# Substitutions in a minibinder against the flagellar chaperone FliS

A lone tryptophan stands out among the aliphatic and charged side chains of this largely helical site on FliS, the flagellar secretion chaperone from Aeromonadales. Variants of a 78-residue minibinder were ranked against the site, each made from and compared with the best design so far. All structures and binding outcomes described here were computed rather than measured.

Target sequence: MYGRNLKAYRKTNLEAELSVADPHRVVQMMFEGLLERLSQAKGAILRKDYEYKADRISKATGIINGLQMSLDDKQDPELAQRMYALYDYMKELLTSASVKLDVAPIDEVIELLLPIKQAWDNIPESEKQKAQAVLDKKGS

Starting design: MSLLGFMSKFWKLASILLEKTKKVLIEYVDSDLSDEEKKQKVLDLVVDYIKNNKPDIKVSPSVIAAIVDLVYDKLKND

A model of the two together, with the target as the first chain:
Amino acid sequence: MYGRNLKAYRKTNLEAELSVADPHRVVQMMFEGLLERLSQAKGAILRKDYEYKADRISKATGIINGLQMSLDDKQDPELAQRMYALYDYMKELLTSASVKLDVAPIDEVIELLLPIKQAWDNIPESEKQKAQAVLDKKGS
Amino acid sequence: MSLLGFMSKFWKLASILLEKTKKVLIEYVDSDLSDEEKKQKVLDLVVDYIKNNKPDIKVSPSVIAAIVDLVYDKLKND
């Protein structure tokens, strides 16, 4: 009896803590995680930890693929195509960094990412509310 | 052009990832499962949900795994 009640209490507290996360924050987490993995890949190259470098670059590439696949070309196909190509270029840079054991292409990916992340971080609340309304309409 | 339209496909994927990650974190809060085992449960739920309910989302399991890894860690640890 006590064990079940304590477990239910912990679940309720966790639900409250998690309720503040939203899809906009998930994308922020993706940019943050991408930058962190790129920084870790640079450090791994410099200390010659090539197994860890491969892991970090592989995971960074996966996040870029997720961002790229999320692009919607319905409202602004020209922007979507430019962003698609930009993400392709970033993946080419990461491959080059991994093959050449060179941190400079990783620095270039970071420089390309920062303005995109800044634009995402600065999305007005009215646009976030519109995105959430579309999600709520789809329900379940 | 708004960033909403730019990222509208990801909004769906992000919602699924968030829902399934929360479900696993809450359901298994007192379990002895490792974080890696919980992440695998999230991955399986997301992949299965997309396959059965949202086949228009074309995302490889390896991409989903990369995103689950970081969403799980961020949600668990802040």
């Amino acid at each position: 009896m006590y064990g079940r009640n304590l477990k239910a209490y912990r679940k309720t507290n966790l639900e409250a803590e998690l309720s503040v996360a939203d899809p906009h924050r998930v994308v922020q987490m993706m940019f943050e995680g991408l930058l962190e993995r790129l920084s870790q890949a640079k450090g791994a190259i410099l200390r010659k930890d090539y197994e860890y470098k491969a892991d970090r670059i592989s995971k960074a590439t996966g996040i870029i693929n997720g961002l790229q696949m999320s692009l919607d070309d319905k409202q602004d196909p020209e922007l979507a195509q430019r962003m698609y190509a930009l993400y392709d270029y970033m993946k080419e840079l990461l491959t080059s960094a991994s093959v050449k054991l060179d941190v400079a292409p990783i620095d270039e990916v970071i420089e390309l990412l920062l303005p995109i992340k800044q634009a995402w971080d600065n999305i007005p609340e009215s646009e976030k509310q519109k995105a959430q309304a579309v999600l709520d309409k789809k329900g379940s | 052009m708004s960033l909403l339209g730019f990222m509208s496909k990801f909004w769906k994927l992000a919602s699924i990832l968030l829902e399934k990650t929360k479900k696993v974190l809450i359901e298994y809060v007192d379990s002895d499962l490792s974080d890696e085992e919980k992440k695998q449960k999230v991955l399986d739920l997301v992949v299965d949900y997309i396959k059965n309910n949202k086949p228009d989302i074309k995302v490889s399991p390896s991409v989903i795994a990369a995103i689950v890894d970081l969403v799980y860690d961020k949600l668990k640890n802040d």

In the starting design, binder helix 1 lay against that tryptophan, target W120, and extended past target V26 to L14. Binder helix 3 met target M30, R37 and G62.

## 1. L70V

Binder L70, in helix 3, rested against target M30 and I63. With valine there, the design ranked far better. V70 kept both contacts and added target G33 and R37, while contacts along binder helix 1 shifted. The shorter side chain probably fitted more easily against the target helix. L70V was carried forward.

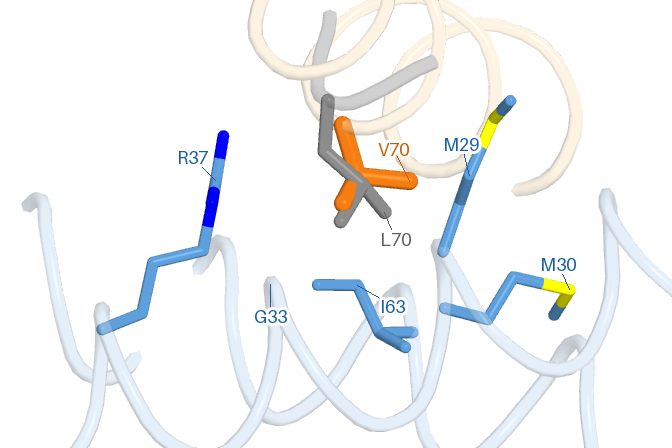
L70V beside target M30, G33, R37 and I63, with the old side chain gray, the new one orange and target residues blue. Dashes in these pictures mark polar contacts in a single prediction; the discussion ignores those that don't recur across predictions.

## 2. M7W and K74F

Binder M7, in helix 1, only grazed target S70 and D72, whereas binder K74, in helix 3, touched target M29 and formed salt bridges with E32 and E36. Predicted binding was reduced. W7 reached target H24, W120 and A131, and F74 stayed against M29 and E32 without either salt bridge. Losing the charge pairs may have outweighed the added packing, although neither substitution was tested alone.

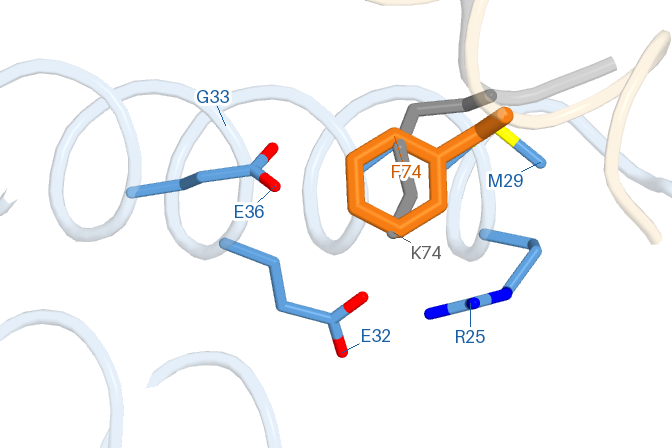
K74F with target M29, E32 and E36.

## 3. K22T and A66L

In helix 1, binder K22 lay against target L18 and hydrogen-bonded to its backbone; in helix 3, A66 faced target G62. This variant was far less likely to bind, by the model. Its placement on FliS was too uncertain to assign contacts. Leucine may have crowded the close approach to the glycine, but the loss of K22 could also have been responsible.

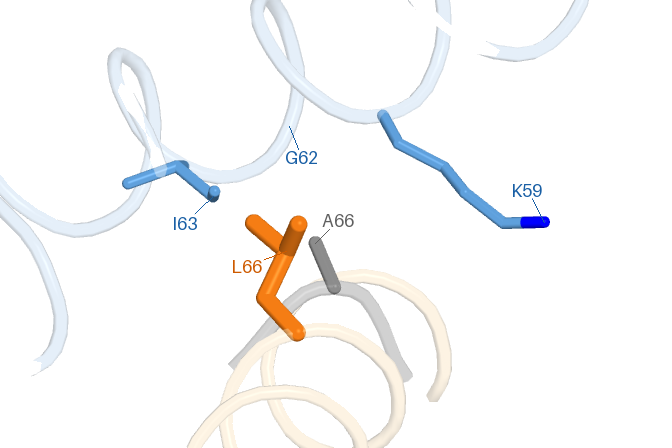
A66L near target K59, G62 and I63, with the variant superimposed on the earlier design's pose.

## 4. M1R and F10N

The binder's N-terminal M1 brushed target I123, and its helix 1 residue F10 sat among target V27, M30, M69 and S70. The pair of substitutions was predicted to be harmful. R1 found no stable partner, and N10 retained only target S70. A small polar amide probably covered this mostly hydrophobic patch poorly, though an effect of M1R could not be excluded.

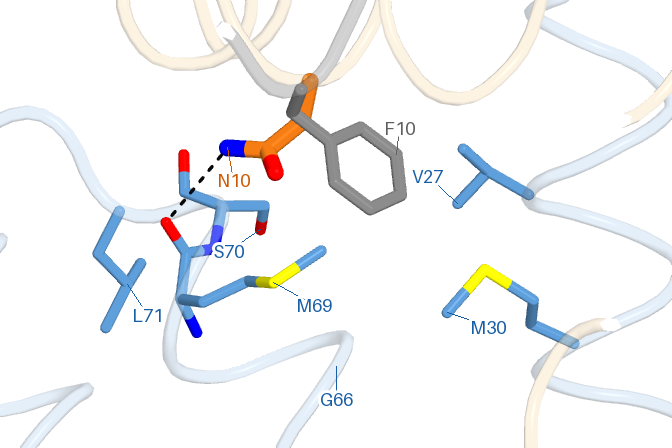
F10N with target V27, M30, M69 and S70.

## 5. V63D and A66D

These helix 3 substitutions replaced binder V63, which skimmed target N65 and G66, and binder A66, which touched target G62. Predicted binding improved. D63 packed against target G62 and N65 and hydrogen-bonded to the latter, while D66 met target K59 and G62. The hydrogen bond and an acid near the lysine were both plausible contributors. Both substitutions joined L70V in the best design so far.

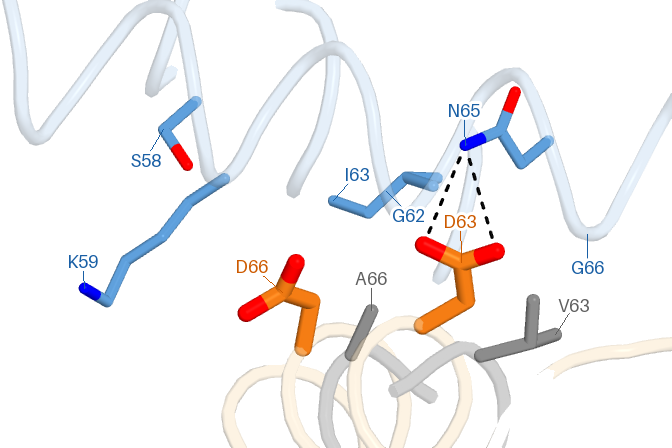
V63D and A66D with target K59, G62, N65 and G66.

## 6. D63Y and L75V

Binder D63 contacted target G62 and N65, and L75, further along helix 3, touched target L18 and M29. The variant ranked far worse. Y63 still hydrogen-bonded to target N65 but left G62, V75 kept both partners, and binder V59 lost target G66. These modest changes did not readily explain so large a drop; tyrosine's bulk or looser packing by valine may have mattered.

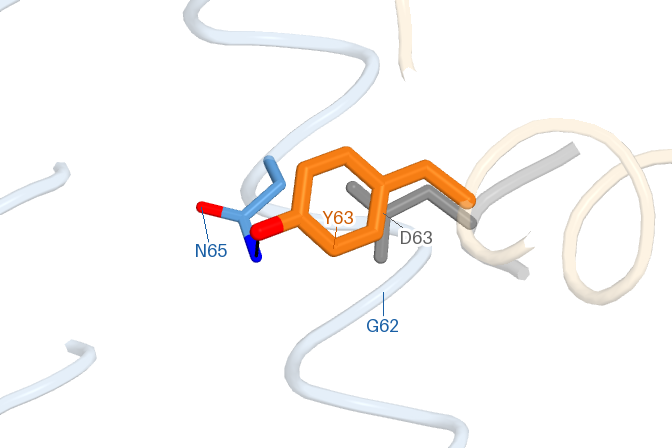
D63Y with target G62 and N65.

## 7. F10L and D78Q

Binder F10 now lay against target V27, M30, L67 and S70, and the binder's C-terminal D78 formed a salt bridge with target R25. The resulting design was expected to be a stronger binder. L10 kept the phenylalanine's partners and also reached target W120, while Q78 exchanged the salt bridge for a hydrogen bond to the backbone of target E17. Leucine may have suited the hydrophobic pocket better than a flat ring, but its share of the gain was not isolated. Both substitutions were carried forward.

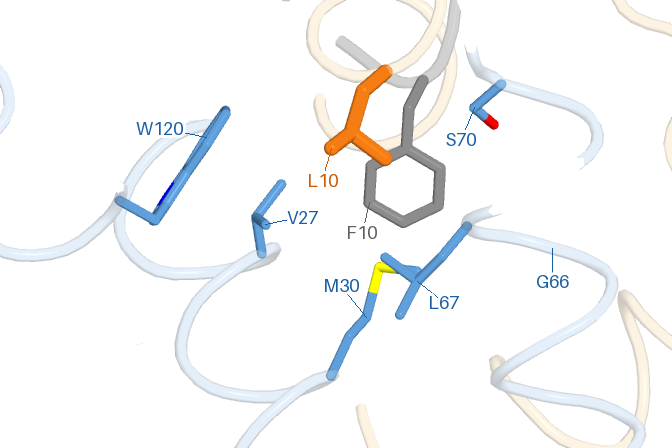
F10L with target V27, M30, L67, S70 and W120.

## 8. K9N and V71R

Binder K9, in helix 1, touched target S70, and V71, in helix 3, touched target V26. Predicted binding fell sharply. N9 kept its partner, whereas R71 moved to target M29. Elsewhere, binder D73 gained a salt bridge to target R37, but K74 lost its bridge to target E36, and packing on target L18 and I63 diminished. A long, charged residue at a hydrophobic position probably disturbed its neighbors, although K9N may have contributed.

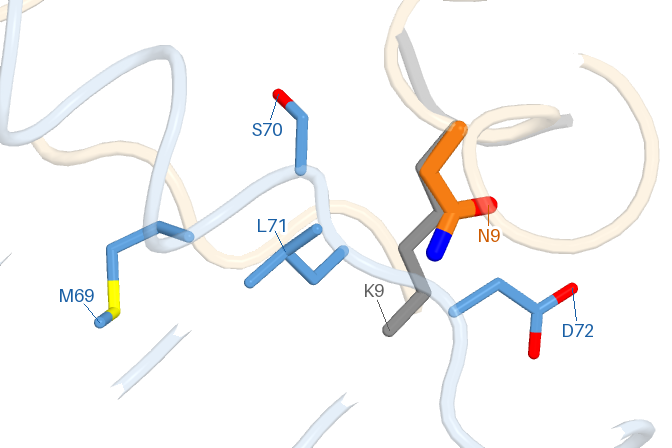
K9N with target M69, S70 and D72.

## 9. L3A and D69G

Early in helix 1, binder L3 contacted target I123; in helix 3, D69 formed a salt bridge with target R37. Trimming both was predicted to be harmless. A3 had no persistent contact and G69 scarcely reached R37, suggesting that both original interactions were dispensable. The best design so far stayed as it was.

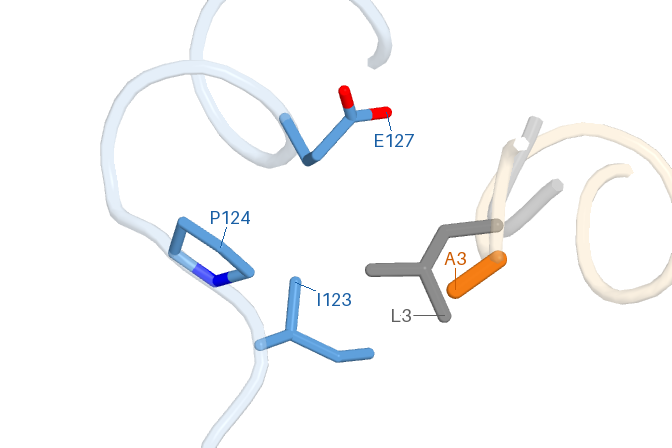
L3A with target I123, P124 and E127.

## 10. I26Y

Binder I26, late in helix 1, lay across target K11, L14, E15 and L18. Tyrosine left predicted binding essentially unchanged and was not kept. Y26 touched only target K11 and E15. Packing of the ring along these long side chains perhaps offset the lost leucine contacts.

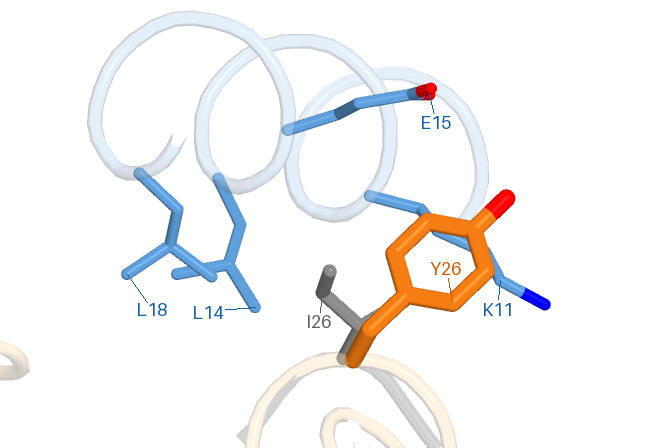
I26Y with target K11, L14, E15 and L18.

## 11. D69Q

This substitution removed the charge that paired binder D69 with target R37. The variant ranked about the same and was not retained. Q69 rested against target K59 instead, again suggesting that the salt bridge added little, as is common for charge pairs exposed to water.

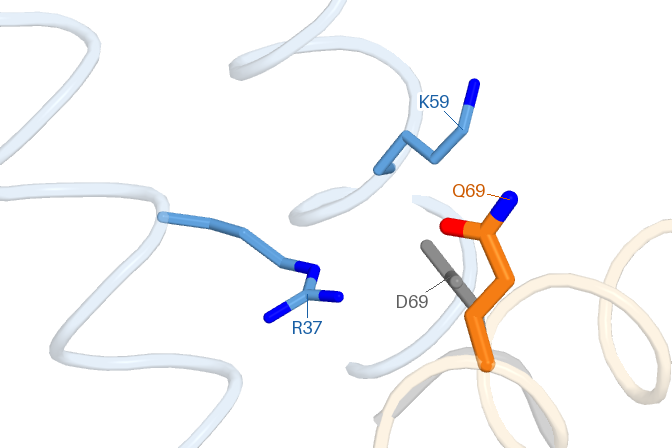
D69Q with target R37 and K59.

## 12. F6V and W11Y

In helix 1, binder F6 touched target L71, L79 and M83. Binder W11 spanned target P23, H24, W120, K128, A131 and L135 and hydrogen-bonded to Q132. By the model, the variant was about as likely to bind as before, and it was not adopted. Y11 lost target K128 and Q132, while V6 met target L79 and A80 and formed a backbone hydrogen bond with D72. New contacts from binder L3 and M7 may have compensated for the smaller side chains.

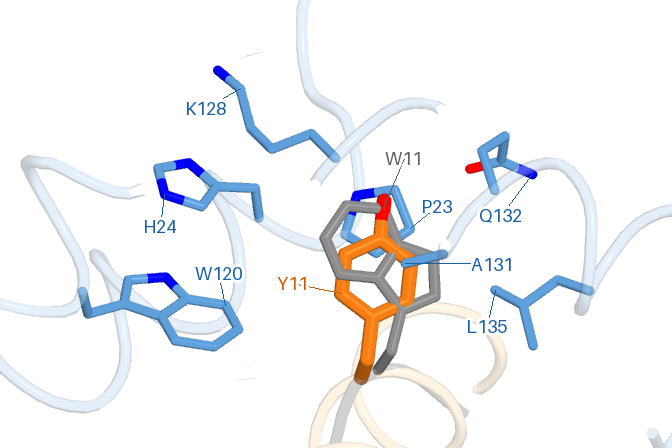
W11Y with target P23, H24, W120, Q132 and L135.

## 13. V59A

Binder V59, in a loop, sat against target G66. Shortening it to alanine was predicted to be harmless but brought no gain. A59 made only glancing contact with target G66 and M69, so the valine's packing probably mattered little.

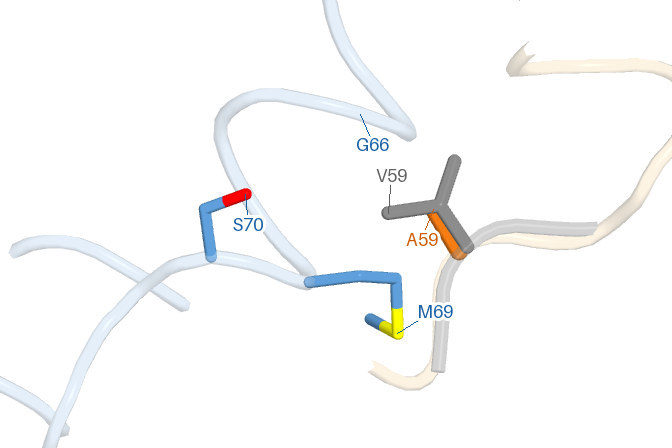
V59A with target G66, M69 and S70.

## 14. W11Q and D69E

Binder W11 covered the broad patch around target W120, and binder D69 paired with target R37. Predicted binding was about the same, and neither substitution was kept. Q11 retained only target W120 and L135, while E69 formed salt bridges with target R37, R56 and K59. Either the gains balanced the losses, or the binder's tryptophan mattered less than its footprint suggested.

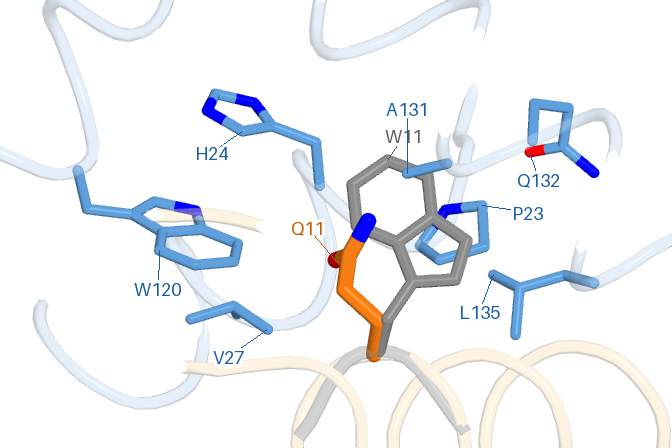
W11Q with target P23, H24, W120 and L135.

## 15. D66S

Binder D66 lay against target K59 and G62. Serine ranked neither better nor worse, so aspartate stayed. S66 kept both contacts, implying that a negative charge was not required here and that a compact polar side chain sufficed.

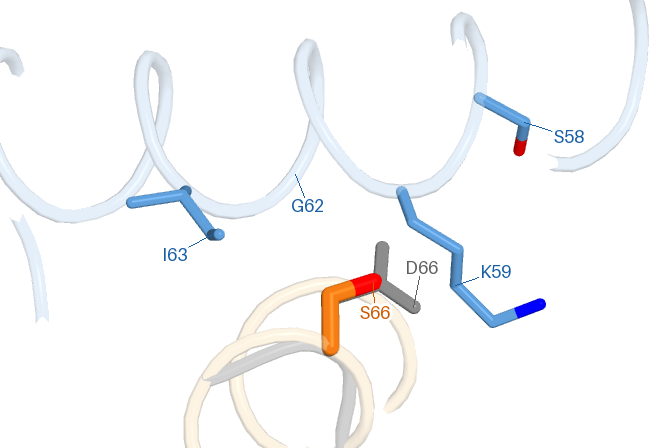
D66S with target S58, K59 and G62.

## 16. F6H and K74R

Binder F6 contacted target L71, L79 and M83, and binder K74 bridged target E32 and E36 beside M29. The variant was expected to bind about equally well and was not carried forward. H6 kept only target L71, whereas R74 reproduced the lysine's packing and salt bridges. This was consistent with a tolerant position 6 and a preference for positive charge at position 74.

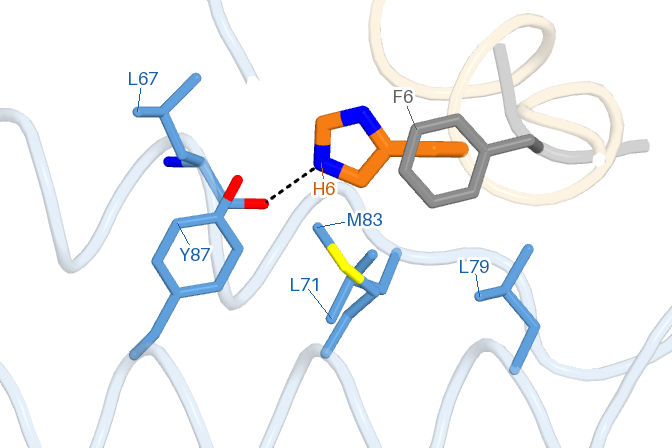
F6H with target L71, L79 and M83.

## 17. V59M

Methionine replaced binder V59, the loop residue against target G66. The ranking hardly moved, and valine remained. M59 also reached target M69, but as with alanine, the extent of packing here seemed to have little influence.

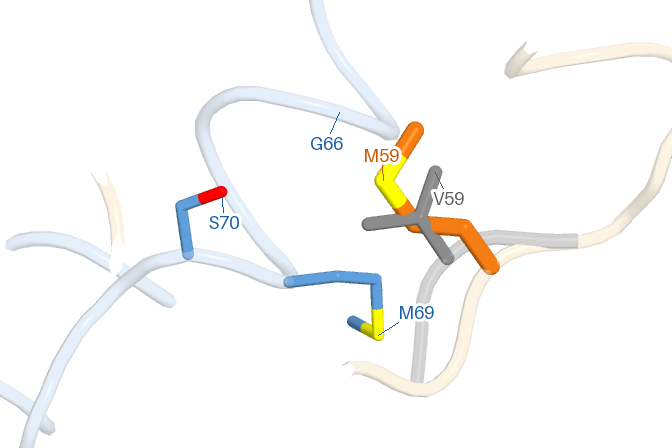
V59M with target G66, M69 and S70.

## 18. L10I

Binder L10 occupied the pocket formed by target V27, M30, L67, S70 and W120. Its replacement by isoleucine was predicted to be harmless, with no advantage over leucine. I10 kept all those contacts except target L67, suggesting that either branched hydrophobic side chain filled the space adequately.

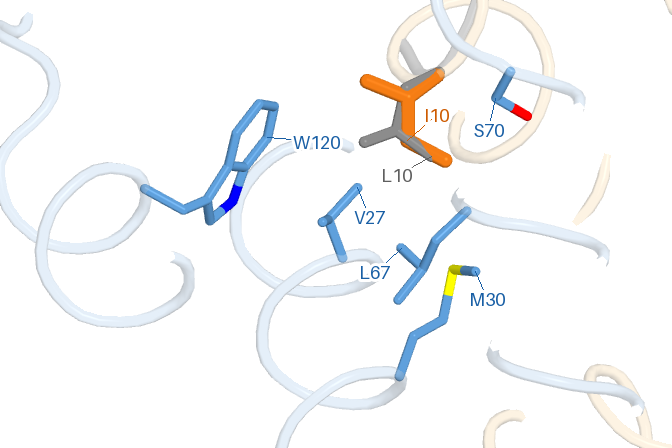
L10I with target V27, M30, L67, S70 and W120.

## 19. L18K and D63Q

Binder L18, in helix 1, touched target A21, D22 and V26, while binder D63 hydrogen-bonded to target N65. The variant was expected to be a weaker binder. K18 stayed against target A21 and V26 and hydrogen-bonded to the A21 backbone, but Q63 lost target N65 and only skirted G62 and G66. The missing hydrogen bond, a charge beside hydrophobic V26, or both could have been responsible.

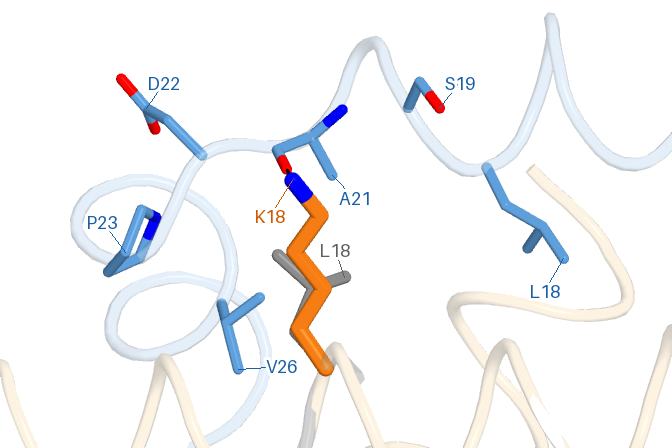
L18K with target A21, D22 and V26.

## The resulting design and the preferences of FliS

The best design overall was variant 7, which carried F10L, V63D, A66D, L70V and D78Q. It ranked far better than the starting design, and its interface was predicted with confidence.

Final design: MSLLGFMSKLWKLASILLEKTKKVLIEYVDSDLSDEEKKQKVLDLVVDYIKNNKPDIKVSPSDIADIVDVVYDKLKNQ

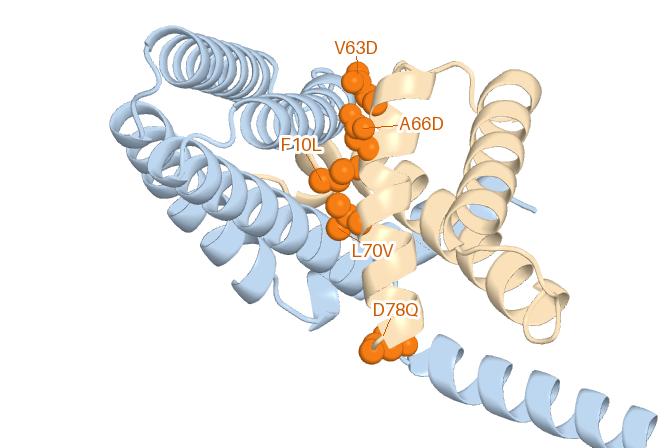
The final complex, with FliS pale blue, the binder pale orange and side chains that differ from the start as orange spheres.

The predictions favored moderately sized hydrophobic side chains at the center of the interface. Valine at binder position 70, facing target G33, R37 and I63, gave the only gain traceable to a single substitution. Leucine or isoleucine suited position 10, beside target V27, M30 and W120. Around this center, the better-ranked designs kept binder L18 and V71 against target V26, and binder L75 against target M29.

At the polar margins, the predictions favored aspartate at binder position 63 for target N65, aspartate or serine at 66 opposite target G62, and lysine or arginine at 74 for target E32 and E36. Binder positions 3, 6, 11, 26, 59 and 69 tolerated the replacements tried, even where contacts were lost.

Every predicted loss came from paired substitutions, so the cautions are tentative. The rankings argued against polar or charged residues at binder positions 10, 18 and 71, bulky residues at 63 and 66, and removal of the positive charge at 74.